Biochemist: A lone tryptophan marks this site on our target, an ABC transporter domain-containing protein from Cytophagales.

The target sequence is MNVTATNLGKRFNREWVFRNFNFEFSSGKTYAITGPNGCGKSTMMQVLWGQMHPSAGILQYSDVEPSEIYKSVAIAAPYMDLIDELTTEEMILFHFKFKKSRLPVGDILKNSGLGASRNKPIQSFSSGMRQRLKLTLAFYSEADLIFLDEPCTNLDKTSIEWYHDHLRQLPANSIIFIASNQEQEYPASAVMIDIMSYK

The starting binder, a nanobody, is EVQLVESGGGLVQAGGSLRLSCAASGRTSNIKLMGWFRQAPGKERTFVARIDLDTGSTYYADSVKGRFTISRDNAKNTVYLQMNSLKPEDTAIYYCAAYAIYFALLIRTYWGQGTQVTVSS

Numbering runs sequentially along each chain, not by an antibody scheme. How do they meet?

Structural biologist: Every structure and outcome here is computed; nothing is measured. The binder's CDR3 lays F103 against that tryptophan, target W49, and also reaches target I83, F94 and F98. CDR1 touches the same phenylalanines, while CDR2 forms salt bridges with target E85, E90 and K97. Each round is compared with the best design so far, the reference.

Biochemist: Would D52Y with I101V be a step backward for this binder?

Structural biologist: No, a predicted step forward, and the pair enters the reference. In CDR2, Y52 rests on target F94, and binder D54 takes over the salt bridge from D52 to target K97. In CDR3, the smaller V101 still meets target F94 and F98. Neither mutation can be credited alone.

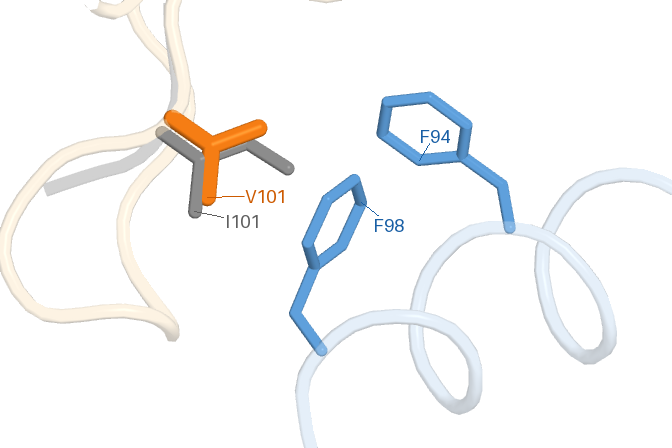
I101V beside target F94 and F98, with the old side chain gray, the new one orange and target residues blue. Dashes in these pictures mark polar contacts in a single prediction; the discussion ignores those that don't recur across predictions.

Biochemist: What happens to binding when the binder carries T55D?

Structural biologist: It is predicted to improve, so D55 is kept. This CDR2 threonine has no lasting contact, whereas aspartate grazes target K97, which binder Y52 now also touches. Extra negative charge near the lysine may help.

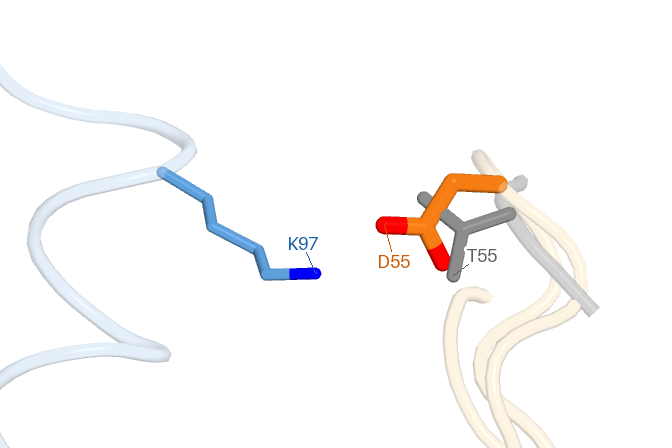
T55D beside target K97.

Biochemist: Would the Y52E variant be a stronger or a weaker candidate?

Structural biologist: Weaker, the prediction suggests, so Y52 stays. Glutamate forms a salt bridge with target K97, but binder D54 loses its own, and the ring's contact with target F94 goes. It apparently sacrifices packing just to replace an existing charge pair.

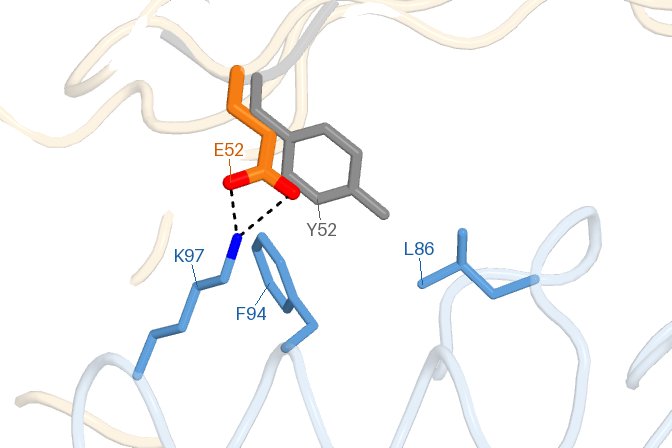
Y52E with target L86, F94 and K97.

Biochemist: Is Y99F affinity-enhancing, affinity-reducing or affinity-neutral?

Structural biologist: Affinity-reducing, as modelled, and it is dropped. In CDR3, Y99 lies against target I83 and hydrogen-bonds to target E85. Phenylalanine retains only the I83 contact, suggesting that the hydroxyl matters. Binder F47 also parts from target E85, and binder L106 from target M80.

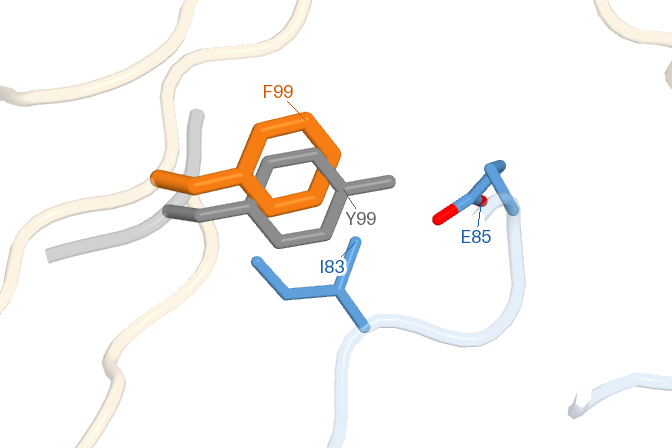
Y99F with target I83 and E85.

Biochemist: Your verdict on I107R: tighter, looser or the same?

Structural biologist: Much looser, by prediction, so the reference stands. I107 in CDR3 nestles against target D81, I83, M91 and F94. Arginine hydrogen-bonds to the D81 backbone but loses F94, and binder F103 leaves target W49 and G50. A long, charged side chain probably suits this largely hydrophobic patch poorly.

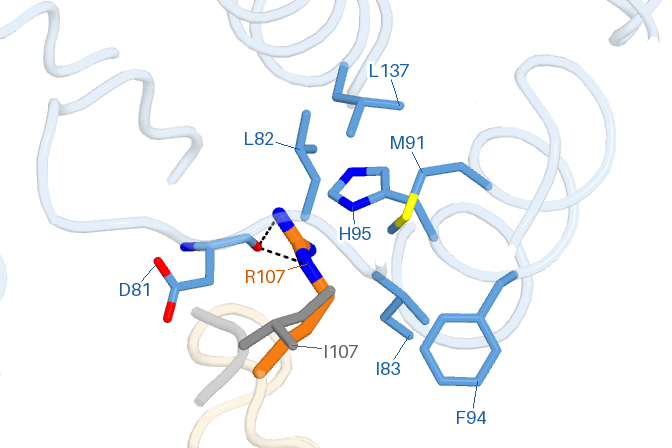
I107R among target D81, I83, M91 and F94.

Biochemist: With I107E, is binding increased, decreased or unchanged?

Structural biologist: Predicted binding is sharply decreased, and isoleucine stays. Glutamate abandons that patch and hydrogen-bonds to target Q51. Since either charge fares badly, the position seems to need nonpolar packing.

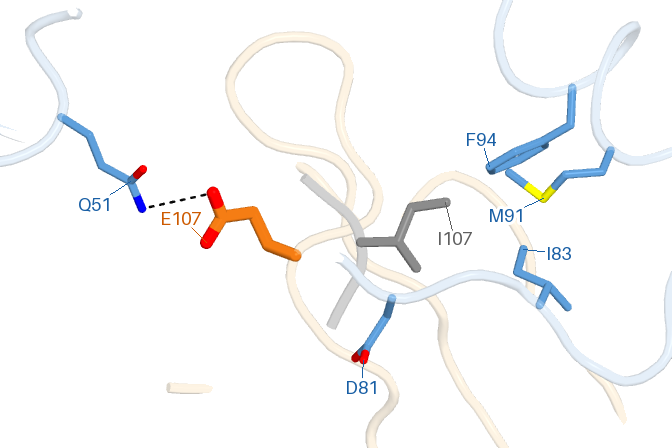
I107E with target Q51, D81, I83, M91 and F94.

Biochemist: Would Y99M be a step backward?

Structural biologist: Yes, computed binding worsens greatly, so Y99 remains. Like phenylalanine, methionine touches target I83 and loses target E85. Its larger penalty may reflect losing the rigid ring as well as the hydroxyl.

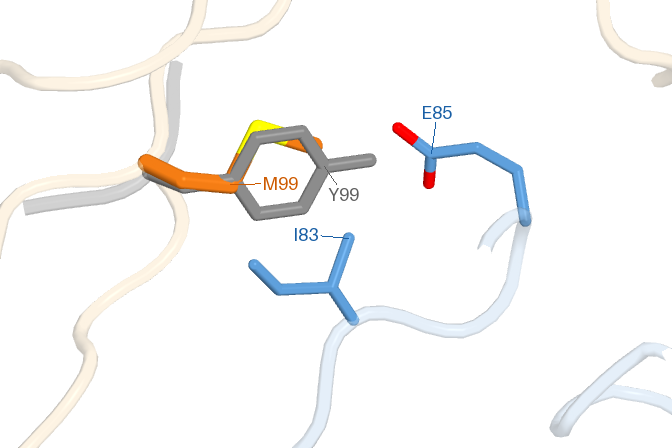
Y99M with target I83 and E85.

Biochemist: What happens when the binder carries R50F and L106S?

Structural biologist: Binding is expected to deteriorate badly, and neither is kept. In CDR2, F50 still touches target L86 but cannot replace arginine's salt bridge to target E90. In CDR3, S106 gives up target M80 and only brushes target Q51. Contacts shift elsewhere too, so the blame cannot be apportioned.

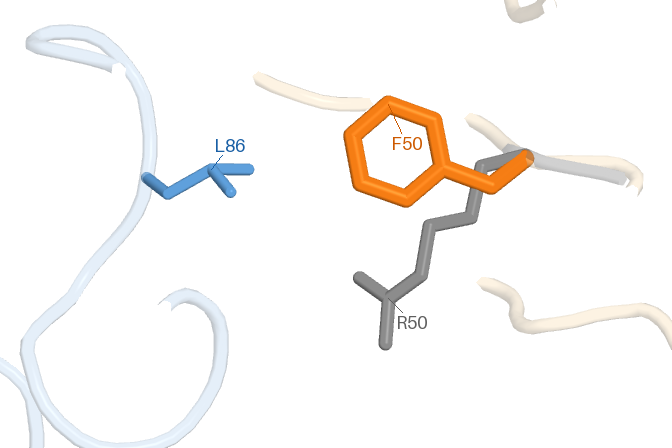
R50F near target L86, with the old binder superimposed on the new pose.

Biochemist: Would I107L make a stronger or a weaker candidate?

Structural biologist: Weaker, according to the prediction, so it is set aside. Leucine makes a backbone hydrogen bond with target D81 and touches target L82 and I83, but misses target M91 and F94. Isoleucine's shape seems to matter along with its hydrophobicity.

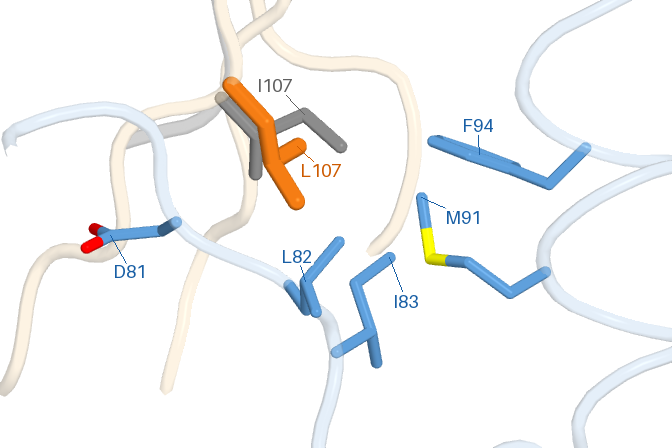
I107L with target D81, L82, I83, M91 and F94.

Biochemist: How would you categorise L106P for affinity?

Structural biologist: Strongly affinity-reducing, as computed, so L106 stays. Proline loses target M80 and scarcely reaches target D81, while binder L105 lets go of target K99. Its ring may also constrain the loop unfavorably.

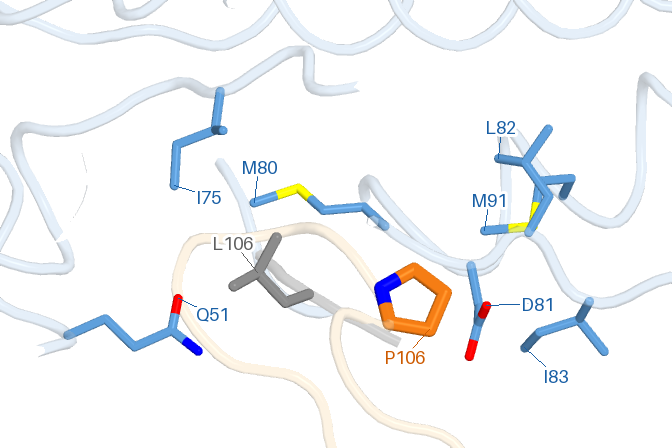
L106P near target I75, M80 and D81.

Biochemist: And V101A with T109K: tighter, looser or the same?

Structural biologist: Looser in the model, and both CDR3 mutations are dropped. T109 only skims target D81, whereas K109 hydrogen-bonds to it through the backbone and forms a salt bridge with target D84. However, A101 loses target F94 and F98. Lost packing may outweigh the new charge pair, though the effects aren't separated.

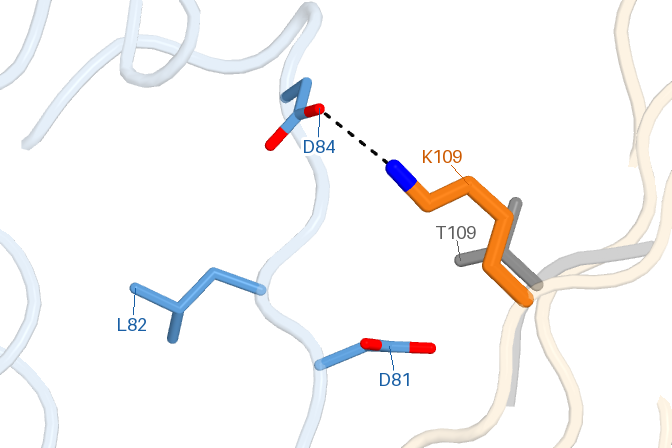
T109K with target D81, L82 and D84.

Biochemist: Does L105A leave binding increased, decreased or unchanged?

Structural biologist: Increased, by prediction, and A105 joins the reference. This CDR3 leucine touches target V73, A74, I75 and K99. Alanine keeps only K99, while binder L106 gains target I75. Less bulk may let the loop settle, but the contacts alone don't explain the gain.

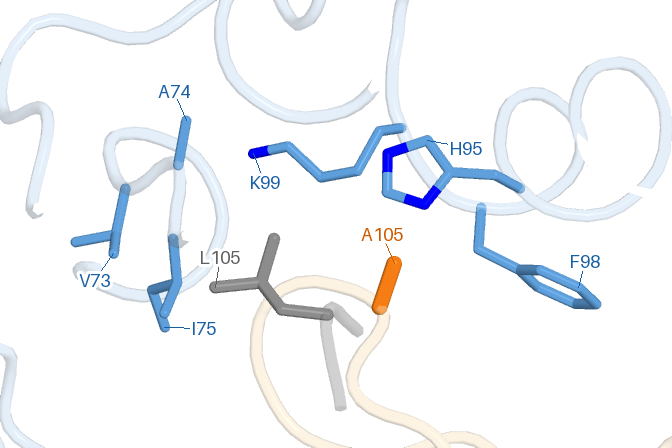
L105A with target V73, A74, I75 and K99.

Biochemist: Would Y102W with I107T be a step backward?

Structural biologist: Yes, modelled binding worsens, and the reference holds. Either ring at CDR3 position 102 merely grazes target Q51. T107 keeps target I83 and makes a backbone hydrogen bond with target D81, but loses target M91 and F94. That loss is a plausible cause, although W102 may contribute.

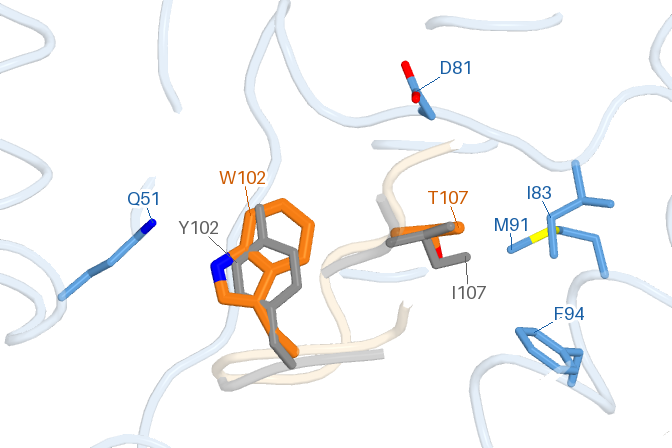
Y102W and I107T with target Q51, D81, I83, M91 and F94.

Biochemist: What happens to binding with I107S?

Structural biologist: It is predicted to deteriorate steeply, so I107 remains. Serine has a backbone hydrogen bond to target D81 but none of isoleucine's packing, and neighboring CDR3 contacts slip. That bond apparently cannot substitute for a well-fitting side chain.

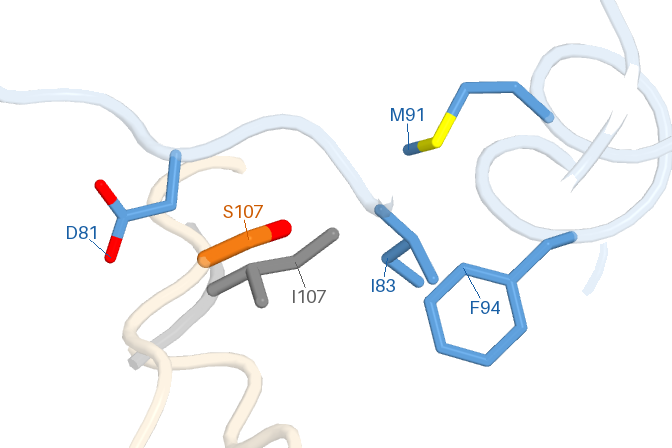
I107S with target D81, I83, M91 and F94.

Biochemist: Would A104D be a stronger or a weaker candidate?

Structural biologist: Neither; it seems equivalent in the prediction, so A104 stays. In CDR3, aspartate trades target V73 for target Y70, F98 and K99. Binder L106 gains contacts while binder F103 sheds some, and the changes may cancel.

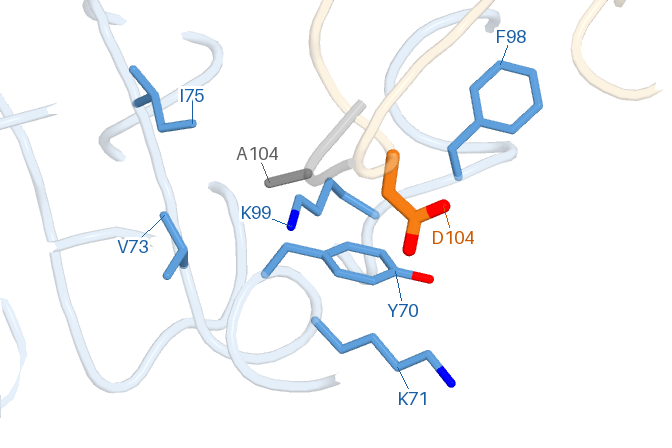
A104D with target Y70, V73, F98 and K99.

Biochemist: Is L33A affinity-enhancing, reducing or neutral?

Structural biologist: Markedly affinity-reducing, as modelled, and it is dropped. L33 in CDR1 spans target I83 and F94, but alanine reaches only F94. Binder K32, F47 and R50 lose contacts too, so leucine may help seat the surrounding surface.

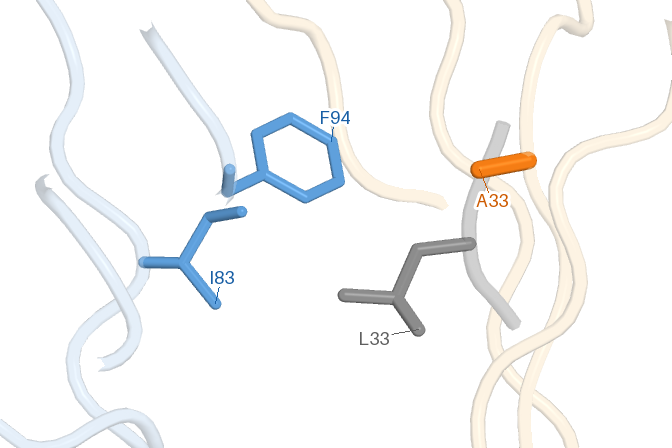
L33A with target I83 and F94.

Biochemist: Your verdict on L33F with D54L?

Structural biologist: Far looser, by prediction, so neither is adopted. F33 retains target I83 and F94, but L54 forfeits the salt bridge to target K97. Binder K32 also loses its packing against target F94, as does binder Y99 against target E85. Lost charge, crowding by the ring, or both could be responsible.

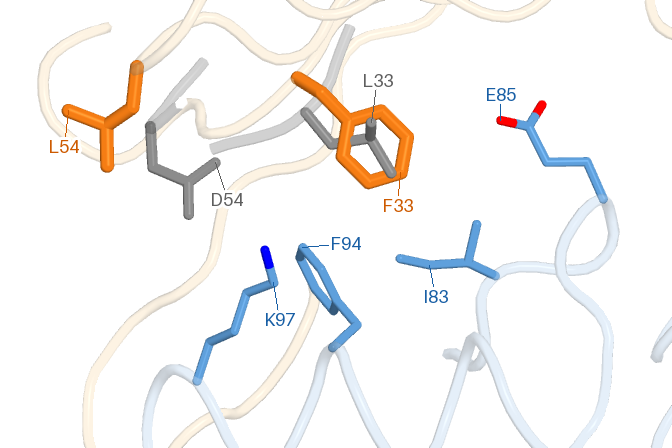
L33F and D54L with target I83, E85, F94 and K97.

Biochemist: Which design comes out best overall?

Structural biologist: The one carrying D52Y, T55D, I101V and L105A. It is predicted to be far better than the start, with a confidently modelled interface.

Its sequence is EVQLVESGGGLVQAGGSLRLSCAASGRTSNIKLMGWFRQAPGKERTFVARIYLDDGSTYYADSVKGRFTISRDNAKNTVYLQMNSLKPEDTAIYYCAAYAVYFAALIRTYWGQGTQVTVSS

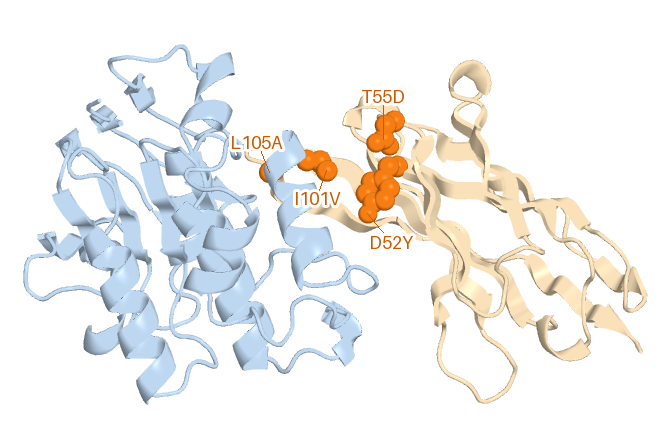
The whole final complex, target pale blue and binder pale orange, with side chains that differ from the start as orange spheres.

Biochemist: So what does this target want from a binder?

Structural biologist: The predictions favor closely fitted hydrophobic side chains over target I83, M91, F94 and F98, particularly binder I107 and L33, joined by Y52 and probably V101. Alongside, binder F103 covers the region around target W49, and binder L106 meets target I75 and M80, while a small alanine is preferred to leucine at binder position 105.

Around that core, they favor matched polar partners: binder Y99 for target E85, aspartates at binder positions 54 and 55 near target K97, and R50 for target E90, though D54 and R50 are never changed alone. They argue against charged, small polar or differently branched residues at binder position 107, proline at 106, alanine at 33, and giving up the tyrosine at 52 or 99. In these designs, a new hydrogen bond or salt bridge does not appear to repay lost core packing.